# Side-chain preferences of a minibinder against CcmA

The starting design is a 75-residue minibinder that lays its first strand alongside a strand near the N-terminus of its target, the cell shape determination protein CcmA from Rhodoferax. All structures here are computational predictions, and the effects of edits are likewise calculated at the interface rather than measured.

Target sequence: MEITDCDTLFVEGLVEATMDARLMEIAEPGAFKGSAEVDLAEIRGQFDGDLTVREKLVIYSTGCVSGKIRYGKLVIEEGGQLGGDIQFGALHSAKSASADKRMLVAAG

Starting design: DKYSPEDAKKAIREVAKENGLDLLIMVKNGNMYLFLFKDGPLLIVVMKDGEVSLENDTPEAKKLFKEFIKKLEEQ

The two are predicted to dock like this:
């Protein structure tokens, strides 16, 4: 599944995807596996894979993030989990203004 | 506007529950909302200026859309 150029993405179930969004929220029952590049992320469920958060990554007490993780700012609530290859600095992800914003959802 | 993103989220979760569907993902892009359910159903709506319109006109989407509107109005 590939999701590009959306404002907000809410992950409510088990999703394997490549995505680019301004805001990603993973709900407590949600699980994302794959690659994501976002401005802001709020994680209450599970993320596994490559995550680049250009501005701020928030991991709530129920959240678990693992894999190759890059961020600008990091907030972890007590109980939140973060593991893997973790680096401060998403600077190469300078915000590119897409000439045209388009939403693409492709299964599979 | 008349309905917030939270209103839409609550409504679609109720629609999912009543139809035995598992909501996988909600995508918001401007005034457009996309709701993808496990095993295939897809609902795309535009919510603008107090109006809600169906963008993907399939039999399954029409059914879900009518229920979605009903749940929005009940809130």
């Amino acid at each position: 599944m590939e999701i590009t150029d959306c404002d907000t993405l809410f992950v409510e179930g088990l999703v394997e995807a490549t995505m680019d969004a301004r805001l990603m929220e993973i709900a407590e029952p949600g699980a994302f596996k794959g690659s994501a590049e976002v401005d802001l992320a709020e994680i209450r469920g599970q993320f596994d894979g490559d995550l680049t958060v250009r501005e701020k990554l928030v991991i709530y007490s129920t959240g678990c993030v693992s894999g190759k993780i890059r961020y600008g700012k990091l907030v972890i609530e007590e109980g939140g989990q973060l593991g893997g290859d973790i680096q401060f600095g998403a600077l190469h992800s300078a915000k590119s203004a897409s000439a045209d914003k388009r939403m693409l959802v492709a299964a599979g | 506007d008349k309905y917030s993103p939270e209103d839409a989220k609550k409504a679609i979760r109720e629609v999912a529950k009543e139809n035995g569907l598992d909501l996988l993902i909600m995508v918001k892009n401007g005034n457009m909302y996309l709701f993808l359910f496990k095993d295939g159903p897809l609902l795309i709506v535009v919510m603008k200026d107090g109006e809600v319109s169906l963008e993907n006109d399939t039999p399954e989407a029409k059914k879900l859309f009518k229920e979605f509107i009903k749940k929005l109005e009940e809130q």

Backbone hydrogen bonds join binder Leu24 to target Glu12 and Gly13, binder Met26 to target Phe10, and binder Lys28 to target Asp7 and Thr8. Between these, binder Ile25 rests against target Leu9 and Val15, and binder Val27 against target Cys6 and Met103. From the binder's first helix, Lys9 reaches target Phe10, while Arg13 forms a salt bridge with target Glu12. Each mutant is made from the best binder so far, called the working design, and compared with it.

## 1. Lys9Ala/Leu34Glu

The predicted affinity of Lys9Ala/Leu34Glu is about the same as that of the starting design. Ala9 gives up target Phe10, and Glu34, in the binder's second strand, loses the leucine's contacts with target Met103 and Val105. These contacts seem dispensable here, although a new hydrogen bond from binder Asn29 to the backbone of target Asp7 may compensate. Neither edit is kept.

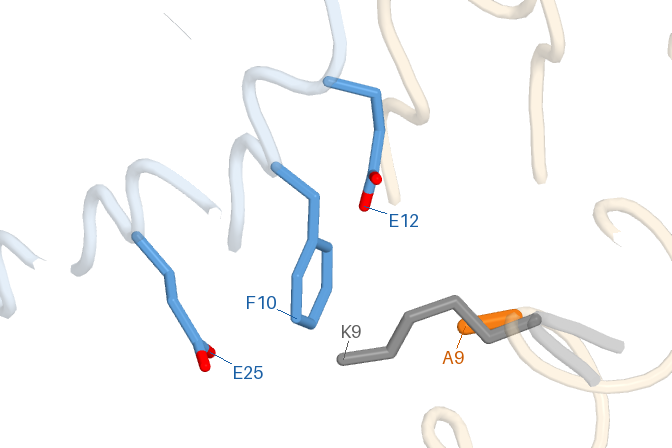
Lys9Ala, with the old side chain in gray, the new one in orange, and target Phe10, Glu12 and Glu25 in blue. These views use one predicted model apiece and draw its polar contacts as dashes; some don't hold up in repeat predictions, and the text doesn't count them.

## 2. Asn29Lys

For Asn29Lys, computed affinity rises sharply, and this mutant becomes the working design. At the end of the binder's first strand, the asparagine lies against target Met103, whereas the lysine only grazes the target from Thr4 to Asp7. Such light contact does not explain so large a gain, though a positive charge plausibly suits the neighborhood of target Asp5 and Asp7. Binder Arg13 and Leu23 also settle onto target Phe10, and binder Val27 onto target Ile3.

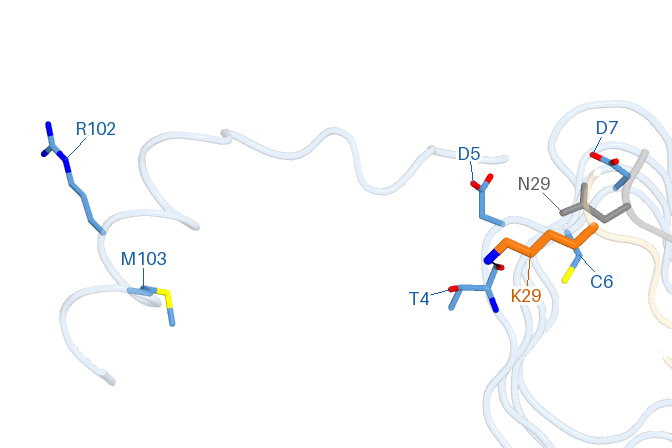
Asn29Lys beside target Thr4, Asp5, Cys6, Asp7 and Met103.

## 3. Ile25Met/Leu42Pro

Introduced into this binder, Ile25Met/Leu42Pro is a predicted improvement for binding, and both edits are carried forward. Before the change, Ile25 meets target Val11, Val15 and Met19; the longer, more flexible methionine meets target Met1, Leu9 and Val15. Binder Leu36 also regains a contact with target Met1 that was lost with Asn29Lys. Binder loop position 42 has no lasting target contact in either form, so a better hydrophobic fit at 25 is plausible, but the two effects cannot be separated.

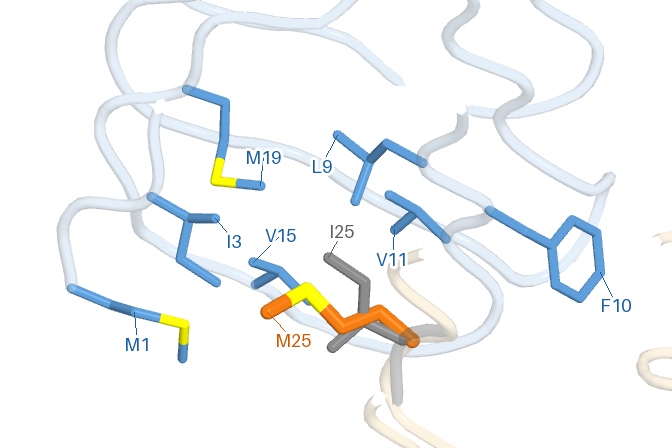
Ile25Met among target Met1, Leu9, Val11, Val15 and Met19.

## 4. Val27Pro/Glu74Gln

With Val27Pro/Glu74Gln swapped in, the design is expected to bind far more weakly. The proline trades the valine's partners, target Ile3 and Cys6, for Leu9 and Met103, and binder Lys28 loses the salt bridge it makes with target Asp7 in the working design. Proline fits strands poorly and may distort this one. Position 74, in the binder's second helix, does not engage the target, though this mutant alone cannot exclude an effect there.

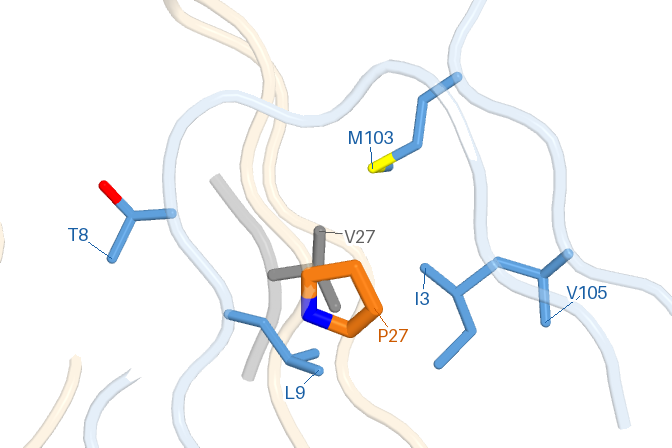
Val27Pro near target Ile3, Leu9 and Met103, with the old binder laid onto the new pose.

## 5. Leu36Asn/Lys62Arg

The modelled affinity of Leu36Asn/Lys62Arg appears much the same as that of the working design, which is retained. In the binder's second strand, the polar Asn36 only brushes target Met1, where leucine made fuller contact, and helical position 62 has no stable target partner. The leucine's contact therefore seems to contribute little.

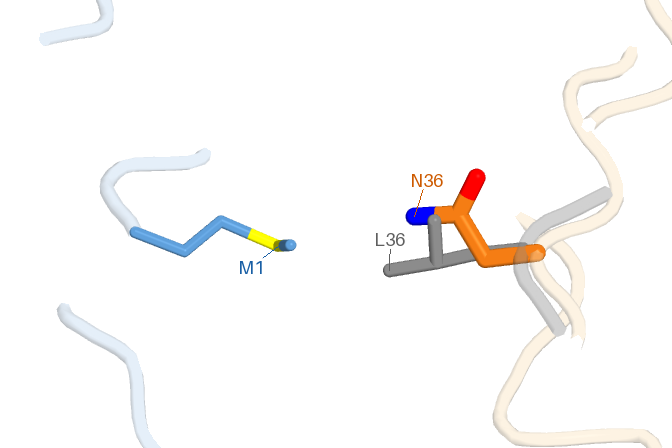
Leu36Asn next to target Met1.

## 6. Val27Pro

For Val27Pro alone, predicted affinity falls steeply, so the proline is damaging even without Glu74Gln. It keeps target Ile3 but exchanges Cys6 for Leu9, while binder Arg13 leaves target Phe10. Proline lacks an amide hydrogen and restricts the backbone, which probably disturbs the strand between binder Met26 and Lys28, both hydrogen-bonded to the target in the working design.

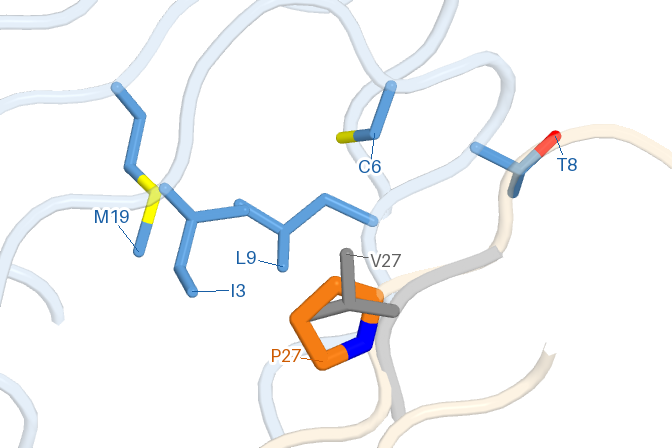
Val27Pro with target Ile3, Cys6 and Leu9.

## 7. Met47Ile

In the model, Met47Ile is an essentially neutral change for binding and is not adopted. One hydrophobic residue replaces another in the binder's third strand, and neither makes persistent contact with the target.

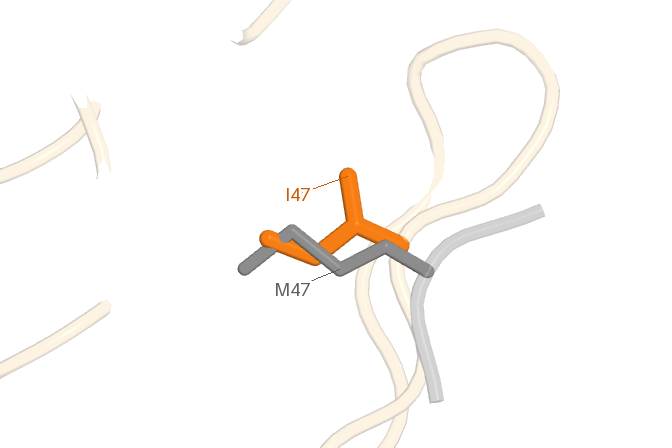
Met47Ile, with no target residue close enough to be drawn.

## 8. Arg13Leu/Lys29Ser

Swapping in Arg13Leu/Lys29Ser yields a much weaker predicted binder. Leu13 loses both the arginine's salt bridge with target Glu12 and its contact with target Phe10. Binder Lys29, which by now hydrogen-bonds to the backbone of target Thr4 and leans on Asp5, gives way to a serine that bonds to the backbone of target Asp5 and touches Cys6. Removing positive charge from beside an acidic surface is a likely cause, but each edit's share is unknown.

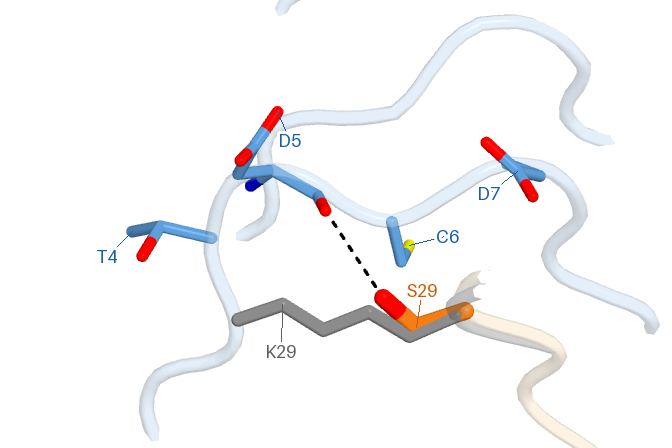
Lys29Ser alongside target Thr4, Asp5, Cys6 and Asp7.

## 9. Leu23Val

The computed affinity of Leu23Val is lower than that of the working design. From the loop before the binder's first strand, leucine reaches target Phe10, while valine merely skims target Glu12 and Gly13. Binder Arg13 also ceases to pack against target Glu12. Valine is apparently too short to reach the aromatic ring.

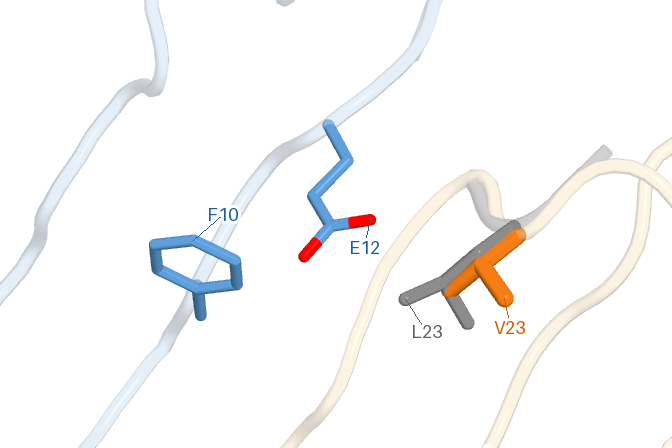
Leu23Val near target Phe10 and Glu12.

## 10. Ala8Val

For Ala8Val, predicted affinity stays roughly level, and the alanine remains. Neither residue engages the target from this position in the binder's first helix, so the added bulk presumably has nothing to offer the interface.

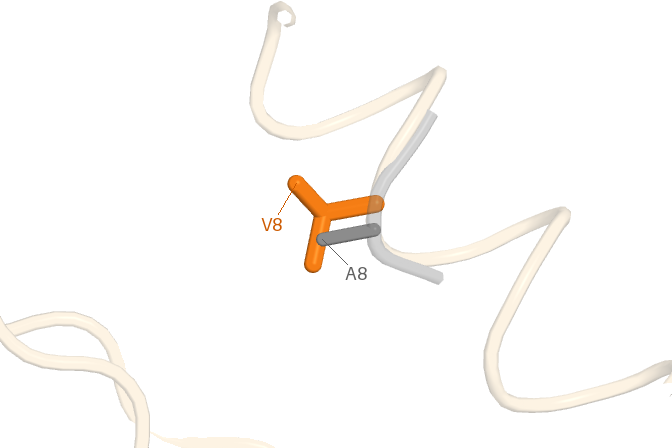
Ala8Val, with no target residue within drawing range.

## 11. Lys62Arg

Introduced on its own, Lys62Arg is predicted to make little difference to binding and is set aside. The edit preserves a positive charge in the binder's second helix and creates no lasting target contact, consistent with the result for Leu36Asn/Lys62Arg.

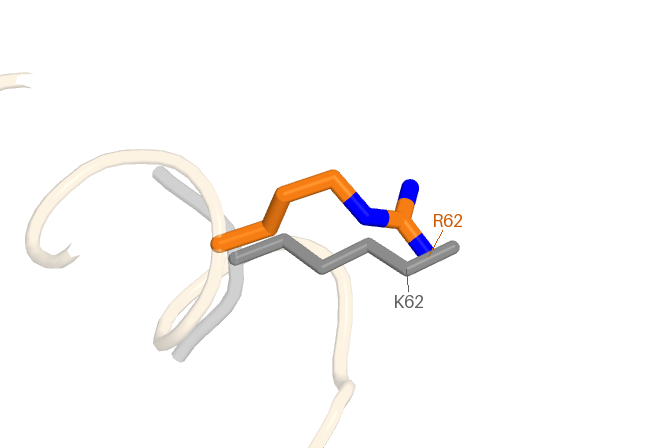
Lys62Arg, with no target residue near enough to show.

## 12. Met26Glu

With Met26Glu in place, the modelled binder ends up weaker. Glutamate preserves both the backbone pairing and the side-chain contact with target Phe10, but brings a negative charge close to target Glu12. Binder Lys9 also loses the salt bridge it now makes with target Glu25, and binder Arg13 parts from target Phe10. Charge repulsion probably unsettles this cluster.

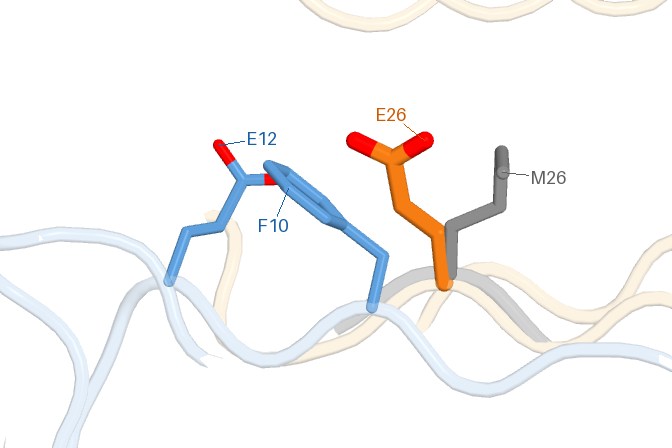
Met26Glu beside target Phe10 and Glu12.

## 13. Met26Leu/Lys28Glu

The expected affinity of Met26Leu/Lys28Glu is far below that of the working design. Both positions keep their backbone hydrogen bonds, but Leu26 no longer lies against target Phe10. Glu28 gains a hydrogen bond to target Thr8 while forfeiting the salt bridge with target Asp7. Either edit could be costly, and strand pairing seems unable to make up for unsuitable side chains.

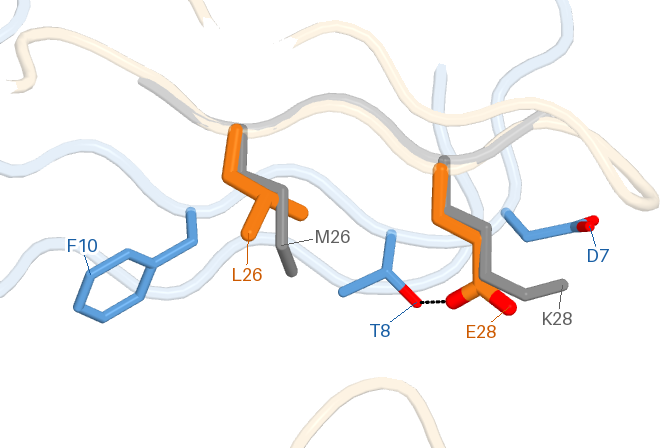
Met26Leu and Lys28Glu with target Asp7, Thr8 and Phe10.

## 14. Met25Pro

For Met25Pro, computed affinity drops greatly. The binder adopts a different pose, in which position 25 abandons target Met1, Leu9 and Val15 for target Ile76 and Glu78. The proline probably both disrupts the pairing strand and removes a hydrophobic anchor.

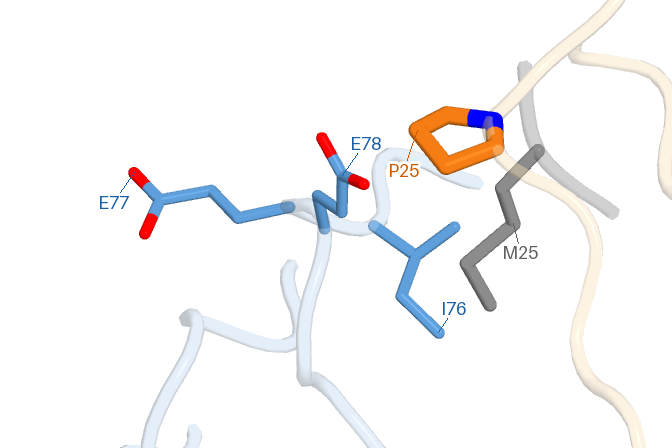
Met25Pro near target Ile76, Glu77 and Glu78, with the old binder laid onto the new pose.

## 15. Lys9Arg/Val27Pro

Introduced together, Lys9Arg/Val27Pro is a major setback for predicted binding. Arg9 keeps target Phe10 but lacks the lysine's salt bridge with target Glu25. Pro27 shifts from target Ile3 and Cys6 to Leu9 and Met103. Binder Lys29 gains a salt bridge with target Asp5, while binder Lys28 loses its own with target Asp7. Given its effect alone, the proline could account for a loss of this size.

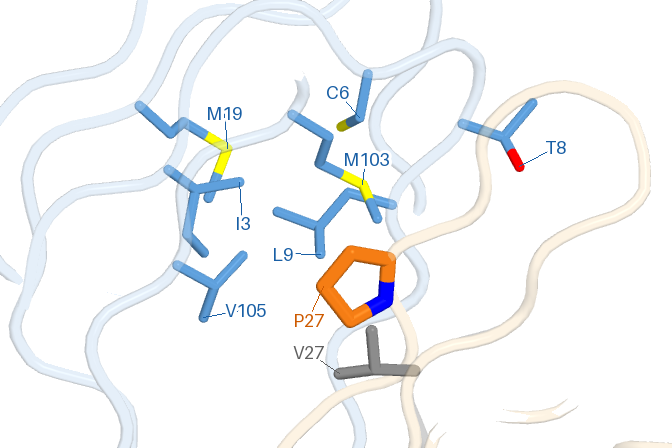
Val27Pro amid target Ile3, Cys6, Leu9 and Met103.

## 16. Lys9Arg

Swapping in Lys9Arg alone gives a weaker binder in the prediction. Like lysine, arginine touches target Phe10 and forms a salt bridge with target Glu25, and binder Glu6 even ceases to sit near the like charge of that glutamate. The contacts do not explain the decline.

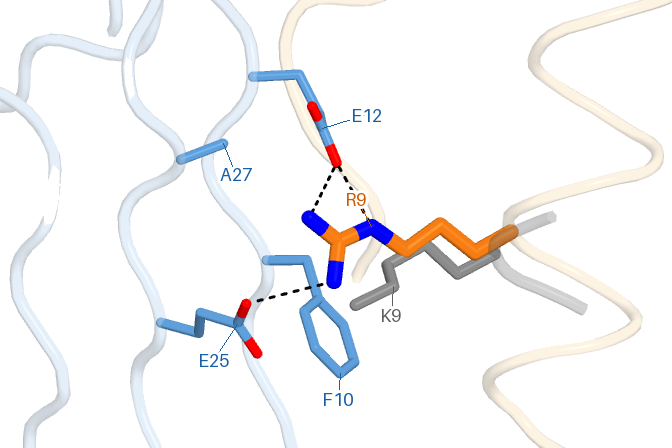
Lys9Arg near target Phe10, Glu12 and Glu25.

## 17. Val27Ile

The predicted affinity of Val27Ile appears to match that of the working design, so valine stays. Both side chains rest on target Ile3 and Cys6, and binder Met25 adds target Val11 without evident benefit. Isoleucine is probably tolerated because, like valine, it is hydrophobic, β-branched and well suited to a strand.

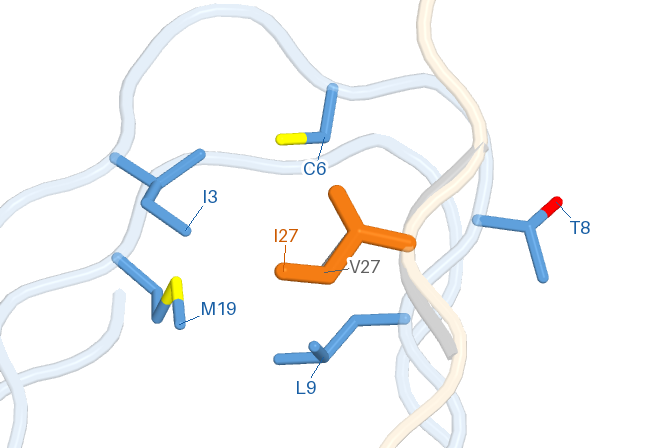
Val27Ile beside target Ile3, Cys6 and Leu9.

## The resulting design and what the predictions favor

The best design overall is Ile25Met/Asn29Lys/Leu42Pro, obtained as mutant 3, and it is predicted to bind far better than the starting design, with a confidently modelled interface.

Final design: DKYSPEDAKKAIREVAKENGLDLLMMVKKGNMYLFLFKDGPPLIVVMKDGEVSLENDTPEAKKLFKEFIKKLEEQ

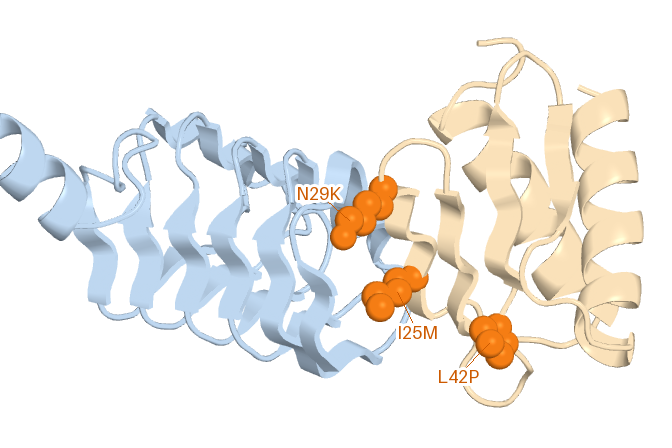
The whole final complex, with the target in pale blue, the binder in pale orange, and the Ile25Met, Asn29Lys and Leu42Pro side chains as orange spheres.

The predictions favor a binder whose positions 24, 26 and 28 pair with the target backbone between Asp7 and Gly13. The intervening side chains are hydrophobic: methionine at 25, adopted together with Pro42, against target Met1, Leu9 and Val15, and valine or isoleucine at 27 against target Ile3 and Cys6. Binder Leu23 and Met26 cover target Phe10.

Around this core, the models favor positive charge facing the acidic target, with binder Lys9, Arg13, Lys28 and Lys29 near target Glu25, Glu12, Asp7 and Asp5, respectively. The evidence is direct for Lys29 but comes from paired edits for Arg13 and Lys28. At binder position 9, lysine outperforms arginine, although alanine is tolerated alongside Leu34Glu in the starting design. The edits tried at binder positions 8, 34, 36, 47 and 62 appear to matter little.

The predictions argue most strongly against proline at binder position 25 or 27, and also against acidic residues at 26 and probably 28, a shorter side chain at 23, and removing the charges at 13 and 29 together.